User: The target is a DUF4440 domain-containing protein from Alphaproteobacteria, and a nanobody covers one patch of its surface.
Target sequence: MNNHDAKELLRVYEQYMACFLANDMDGINSLVTFPITYIADGQAKQLYSFPITPKEMMESKAWDTTIDVQTHVHGVNSSKGHIVSSGTRIRKDQSIIEKYTAFYAFTKTNNCWKMFAISDVILDLQVS
Starting nanobody: EVQLVESGGGLVQAGGSLRLSCVASGITYRLGILAWYRQPPGNERDWVATIYDDYEYYADSVKGRFTVSRDNAKNTLYLQMNSLEPEDTATYYCWDFYGNIWGQGTLVTVSS
What does that patch look like, and how does the nanobody sit on it?

Expert: The core of the patch is a target helix running from R11 to A22. It offers charged and polar residues (R11, E14, Q15) and a greasy stretch (M17, A18, L21, A22). Beside it lie a strand, D64 to I67, and two loops, one with D68 and V69, the other with K92.

The binder's I33 and F97 cover M17 and L21, and its Y57 covers A18, C19, A22 and D24. Its Y52 and Y98 reach E14, Y55 rests on Q15, and N100 meets I67. From the framework, D46 forms a salt bridge with the target's K92, E44 lies against that same lysine, and W47 covers A22. Every effect discussed here is an interface score from a structure prediction model, and no experiment has confirmed any of them.

User: The first trial is F97->Y. What does F97 do, and what follows from the swap?

Expert: F97, in CDR3, sits against the target's M17, L21 and V69, a greasy pocket. The swap keeps the ring and adds a hydroxyl. By the score the variant is level with the parent, which stays as it was. Y97 touches the same three residues, so the ring probably does most of the work. Elsewhere, the binder's D53 now forms a salt bridge with the target's R11.

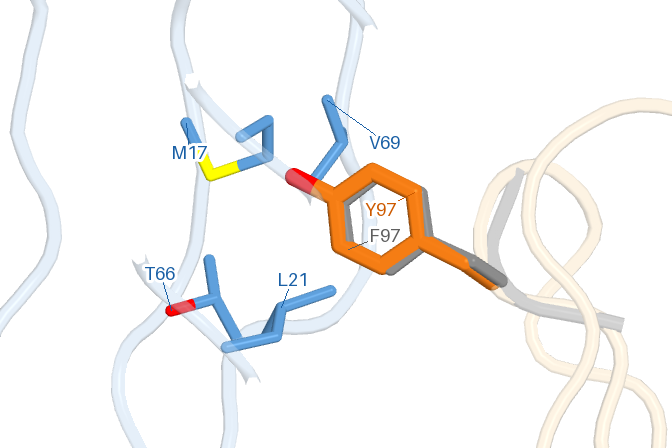
F97->Y close-up, with the old side chain in gray, the new one in orange and the target's M17, L21, T66 and V69 in blue. In every panel, a dashed line is a polar contact in that particular model; the text counts only contacts that most of the models share.

User: Next, N100->G, also in CDR3. What is at stake there?

Expert: N100 lies against the target's I67, at the edge of the strand. Glycine takes away the whole side chain. The variant is predicted to bind far worse, and the parent is kept. The model no longer places G100 with any confidence. A likely reason is that glycine has no side chain to cover I67, and it also makes a loop more flexible.

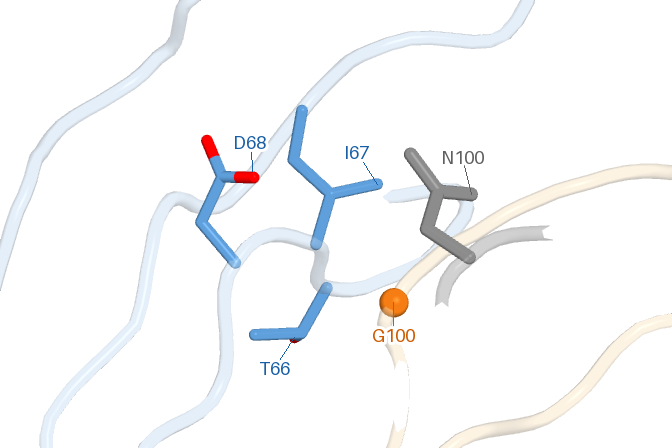
N100->G close-up, with the target's T66, I67 and D68.

User: The next trial makes two swaps in CDR2, Y52->F and D53->E. What do the old residues touch?

Expert: Y52 covers the target's R11, E14, Q15 and A18, and hydrogen-bonds to both E14 and the backbone of R11. D53 only grazes R11. So one swap removes a hydroxyl, and the other lengthens an acid.

Together they are predicted to stabilize the complex, and the pair becomes the new parent. F52 still covers E14, Q15 and A18 but loses both hydrogen bonds. E53 now lies along R11 and forms a salt bridge with it. The longer acid probably meets the arginine more easily, though the trial cannot say how much each swap contributes.

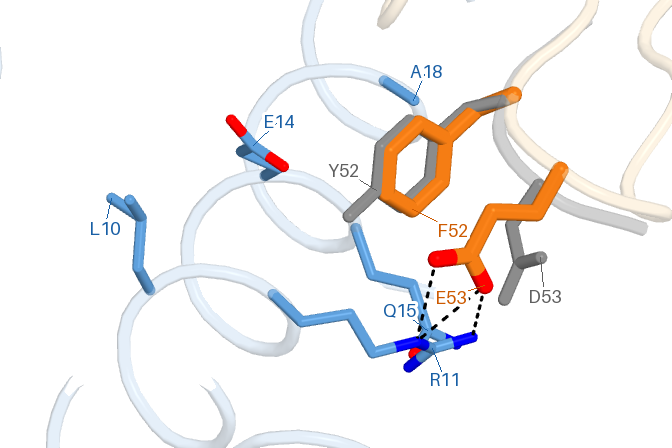
Y52->F and D53->E close-up, with the target's L10, R11, E14, Q15 and A18.

User: With F52 and E53 in the parent, the next trial is W95->T. Where is W95?

Expert: It opens the tip of CDR3, in light contact with the target's T65, T66 and I67. Threonine is much smaller and has no ring. The swap is predicted to destabilize the complex severely, so W95 stays. T95 keeps no steady contact with the target. The old contacts were too slight to account for so large a loss. Perhaps the bulky ring also helps hold the loop in shape, but the contacts don't show that.

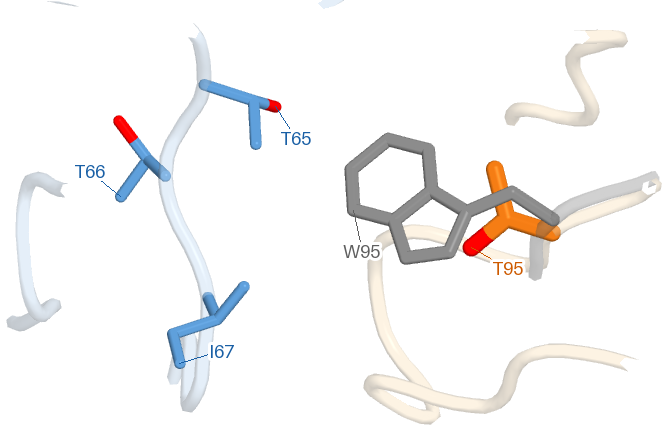
W95->T close-up, with the target's T65, T66 and I67.

User: Then R30->V in CDR1 together with N100->S in CDR3?

Expert: R30 has no steady contact with the target, while N100 rests on I67. The pair is inferior by the score, plainly though not drastically, and the parent is unchanged.

V30 still touches nothing steadily. S100 stays on I67 and even gains a hydrogen bond to the backbone of the target's D68. The contacts therefore don't explain the loss, and the trial cannot assign it to either swap.

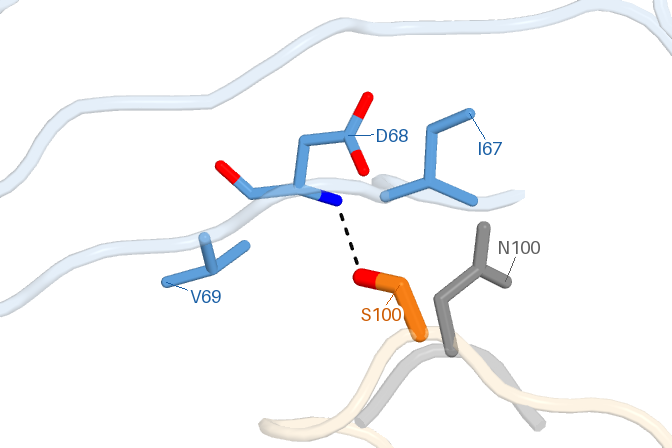
N100->S close-up from the paired trial, with the target's I67, D68 and V69.

User: Next come E53->N and Y57->M, both in CDR2. What do they replace?

Expert: E53 holds the salt bridge to the target's R11. Y57 spreads over A18, C19, A22 and D24 at the far end of the helix. The trial gives up a negative charge and an aromatic ring at once.

The double variant is predicted to bind far worse, and both old residues stay. Neither new side chain is placed reliably. Asparagine carries no charge to pair with R11, and methionine has no ring, so either loss could matter. The two are not separated here.

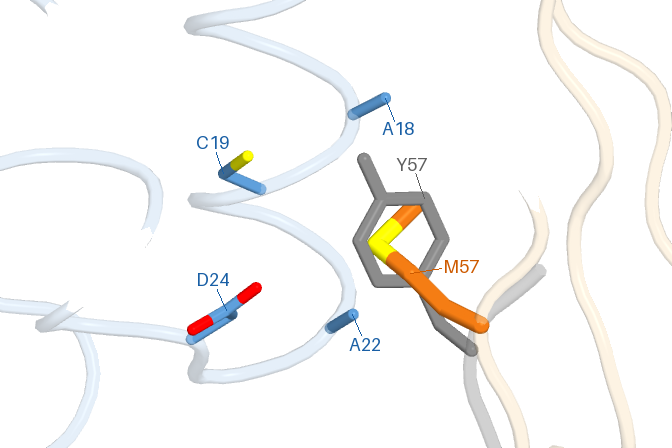
Y57->M close-up from the paired trial, with the target's A18, C19, A22 and D24.

User: What about Y55->F?

Expert: Y55, in CDR2, lies against the target's Q15. The swap removes only its hydroxyl. The score barely moves, so the parent carries on with Y55. F55 covers Q15 just as before, which suggests that the hydroxyl adds little here.

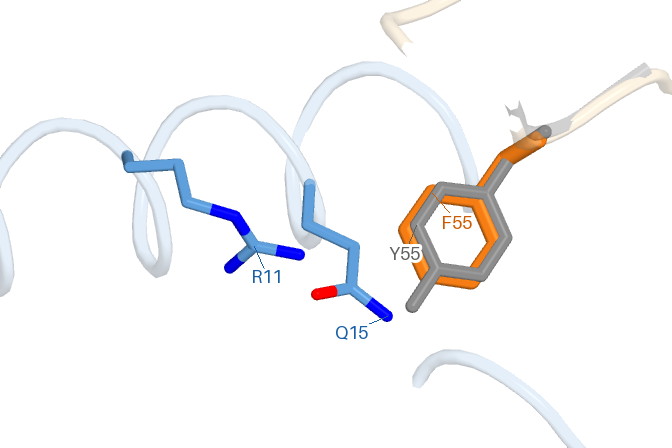
Y55->F close-up, with the target's R11 and Q15.

User: And Y55->R, at the same position?

Expert: This time the ring against Q15 gives way to a long, positively charged chain. The variant is predicted to bind worse, by a clear margin, and Y55 remains. R55 still rests on Q15, so the listed contacts don't account for the drop.

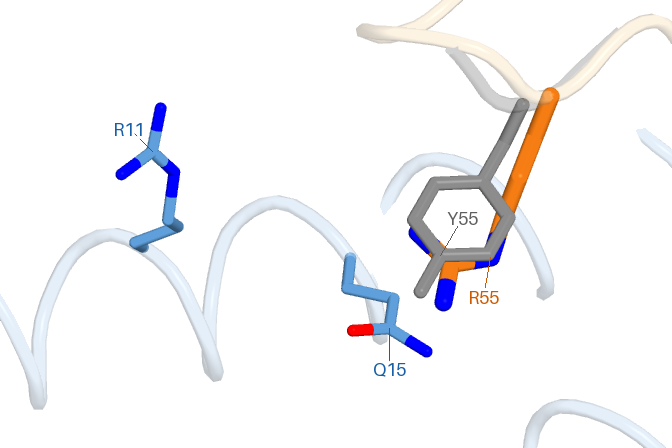
Y55->R close-up, with the target's R11 and Q15.

User: The next trial swaps two CDR3 residues, Y98->N and N100->S. What do they touch in the parent?

Expert: Y98 lies against the target's E14 and hydrogen-bonds to it, and N100 rests on I67. The double variant scores about the same as the parent, which is kept.

N98 hardly reaches E14, and its hydrogen bond is gone. S100 keeps I67 and again hydrogen-bonds to the backbone of D68. One change may offset the other, but that is only a guess. The trial does show that serine at 100 can sit in a design that holds its score.

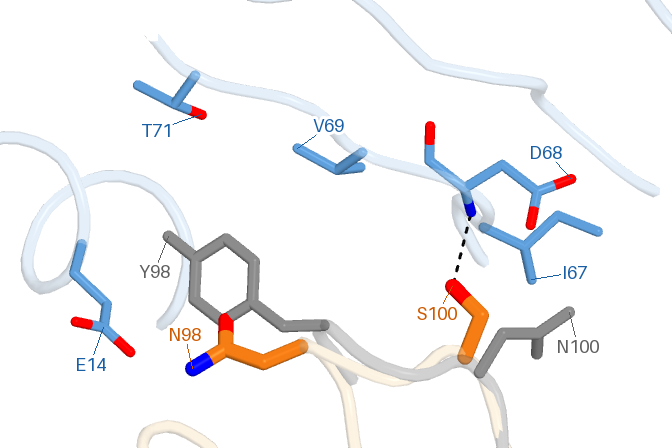
Y98->N and N100->S close-up, with the target's E14, I67, D68, V69 and T71.

User: Back to position 97, now with F97->S. What changes?

Expert: F97 still fills the space by the target's M17, L21 and V69. Serine is small and polar, with no ring. The swap is predicted to destabilize the complex severely, and F97 stays. S97 has no dependable position in the model. It is probably too small and too polar to cover that greasy pocket.

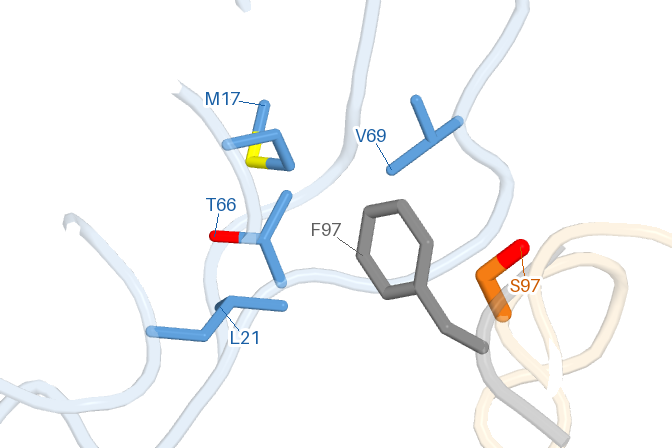
F97->S close-up, with the target's M17, L21, T66 and V69.

User: Then I33->W with W95->S?

Expert: I33, in CDR1, lies against the target's M17, A18 and L21, and W95 lightly meets T65, T66 and I67. One position gains a large ring while the other loses one.

The pair is far inferior by the score, so the parent stands. Neither residue is confidently placed. Losing W95 may be enough to explain this, since W95->T alone does similar harm. That leaves tryptophan at 33 unjudged.

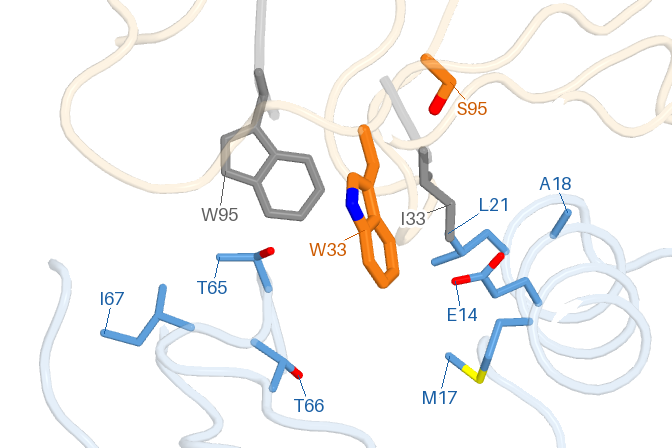
I33->W and W95->S close-up, with the target's E14, M17, A18, L21, T65, T66 and I67.

User: F97->Y comes up again, this time on the parent with F52 and E53. What happens in that setting?

Expert: The old ring has the same neighbors, the target's M17, L21 and V69. Once more the variant and the parent are practically tied, and F97 is retained. Y97 keeps all three contacts. In both settings, then, an added hydroxyl seems to be tolerated without being rewarded.

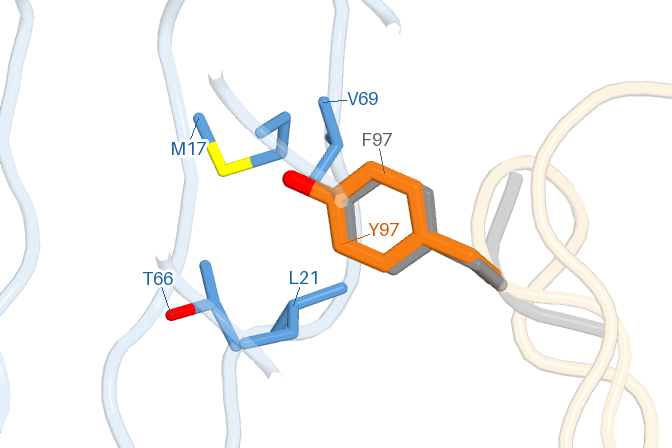
F97->Y close-up on the later parent, with the target's M17, L21, T66 and V69.

User: Next, I33->F with W95->G?

Expert: I33 covers M17, A18 and L21 on the target's helix, and W95 brushes the strand at T65, T66 and I67. Phenylalanine is a milder enlargement at 33 than tryptophan, while glycine strips 95 bare.

The double variant is predicted to bind far worse, and nothing is carried forward. Again the model gives neither residue a trustworthy position. The missing tryptophan is a plausible cause, but phenylalanine at 33 cannot be cleared or blamed.

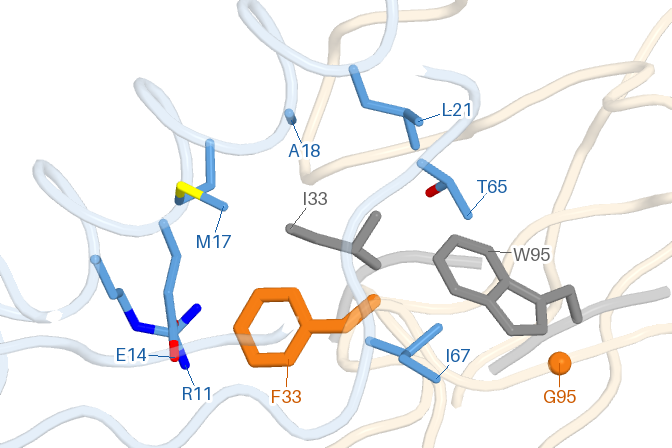
I33->F and W95->G close-up, with the target's R11, E14, M17, A18, L21, T65 and I67.

User: And F52->Q with Y57->L, both in CDR2?

Expert: F52 lies over the target's E14, Q15 and A18, and Y57 over A18, C19, A22 and D24. Both swaps remove an aromatic ring, leaving a polar chain at 52 and a greasy one at 57.

The outcome is a large predicted loss of binding, and the parent keeps both rings. Neither replacement settles into a confident position. Losing two broad, flat surfaces from one stretch of helix is a likely reason, though the share of each is unknown.

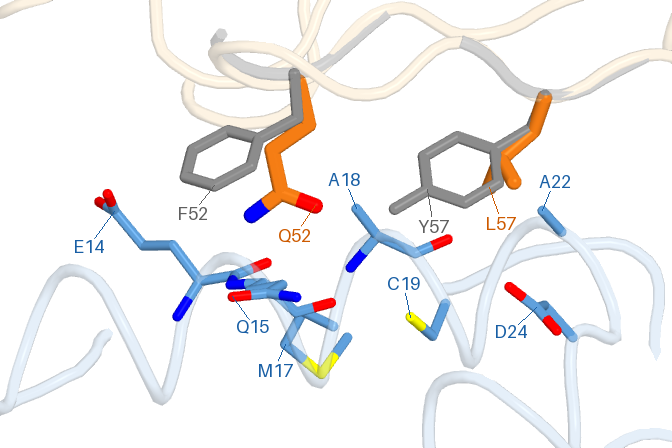
F52->Q and Y57->L close-up, the variant laid onto the earlier design's pose, with the target's E14, Q15, M17, A18, C19, A22 and D24.

User: Now F52->S with F97->L?

Expert: Here F52's place over E14, Q15 and A18 goes to a small polar residue. F97's place by M17, L21 and V69 goes to a greasy residue without a ring. The pair is far inferior by the score, and the parent is unchanged. Both new residues lack a reliable position. Serine covers much less than phenylalanine, which may be part of it, but leucine at 97 is never tested alone.

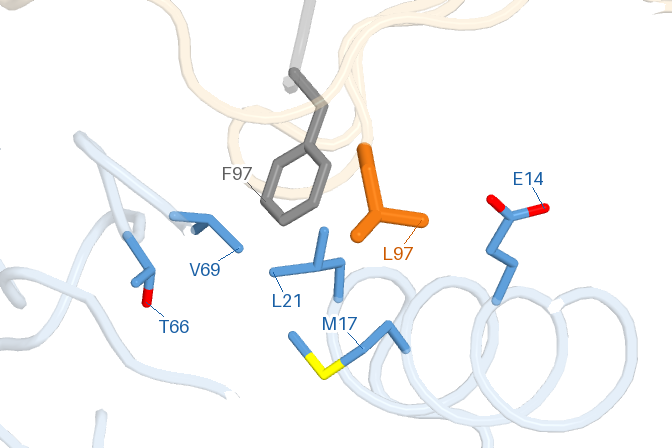
F97->L close-up from the paired trial, with the target's E14, M17, L21, T66 and V69.

User: What does Y55->K do?

Expert: It replaces the ring resting on the target's Q15 with a flexible, positively charged chain. The score is essentially unchanged, and Y55 stays in the parent. K55 only just reaches Q15, so that contact seems to count for little. Since lysine holds level where arginine does not, positive charge alone can't explain the arginine result.

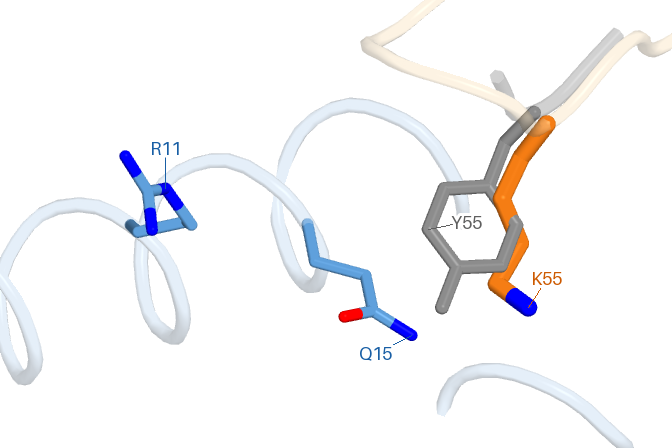
Y55->K close-up, with the target's R11 and Q15.

User: Then F52->R with N100->R?

Expert: F52 covers E14, Q15 and A18 on the target's helix, and N100 covers I67 on its strand. Both become long and positively charged.

The double variant is predicted to destabilize the complex severely, so neither swap is kept. The model is unsure where either arginine goes. A charged chain is a poor match for a greasy residue such as I67, which may contribute, but the pairing hides which swap does the harm.

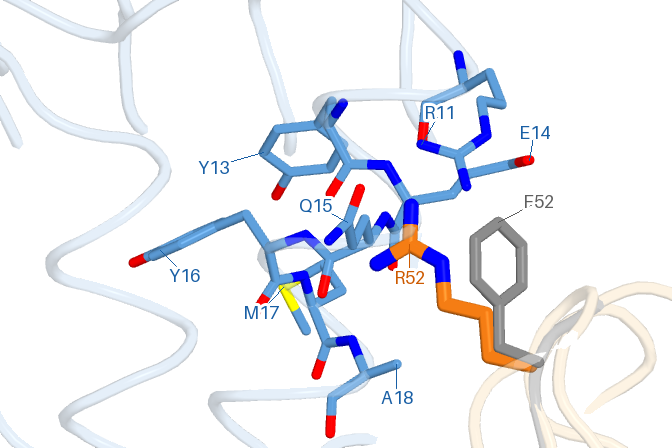
F52->R close-up from the paired trial, the variant laid onto the earlier design's pose, with the target's R11, Y13, E14, Q15, Y16, M17 and A18.

User: And Y98->H?

Expert: Y98 lies against the target's E14 and hydrogen-bonds to it. Histidine has a smaller ring that can carry a positive charge. The variant is superior by the score, a plain gain, and H98 enters the parent.

H98 keeps the hydrogen bond to E14 but loses the broader contact. A partly positive ring facing an acid is a reasonable explanation, though the contacts alone don't prove it.

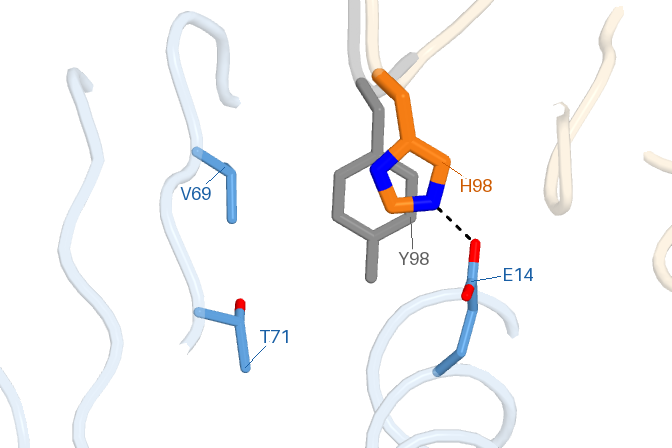
Y98->H close-up, with the target's E14, V69 and T71.

User: Which design do the trials end on?

Expert: They end on the parent carrying Y52->F, D53->E and Y98->H, which is predicted to bind far better than the starting nanobody.
Final nanobody: EVQLVESGGGLVQAGGSLRLSCVASGITYRLGILAWYRQPPGNERDWVATIFEDYEYYADSVKGRFTVSRDNAKNTLYLQMNSLEPEDTATYYCWDFHGNIWGQGTLVTVSS

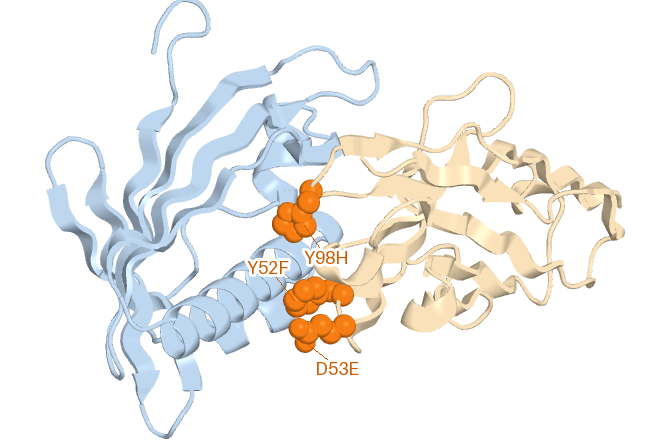
The whole final complex, with the target in pale blue, the binder in pale orange and the side chains that differ from the start as orange spheres.

User: So what does this target want from a binder?

Expert: The predictions favor a greasy, aromatic center with charges matched around it. At 97, an aromatic ring suits the target's M17, L21 and V69: phenylalanine and tyrosine score alike, while serine fails badly. At 95, tryptophan looks essential, since threonine alone is very costly, even though its contacts are modest.

At 52, the phenylalanine of the final design covers E14, Q15 and A18. Glutamine, serine and arginine all appear in failed pairs, so they look risky without being individually condemned. The same caution applies to replacing Y57, which covers A18 to D24, with methionine or leucine. I33 fits M17, A18 and L21, and larger rings there remain untested on their own.

For charge, the predictions favor an acid at 53 facing the target's R11, with glutamate part of a winning pair, and histidine at 98 facing E14. The framework's D46 pairs with K92 throughout, though no trial tests it. At 100, a small polar side chain suits I67. Asparagine works and serine can, but glycine is to be avoided, and arginine fails in its one paired trial. Position 55 is forgiving: phenylalanine and lysine match tyrosine, and only arginine does worse.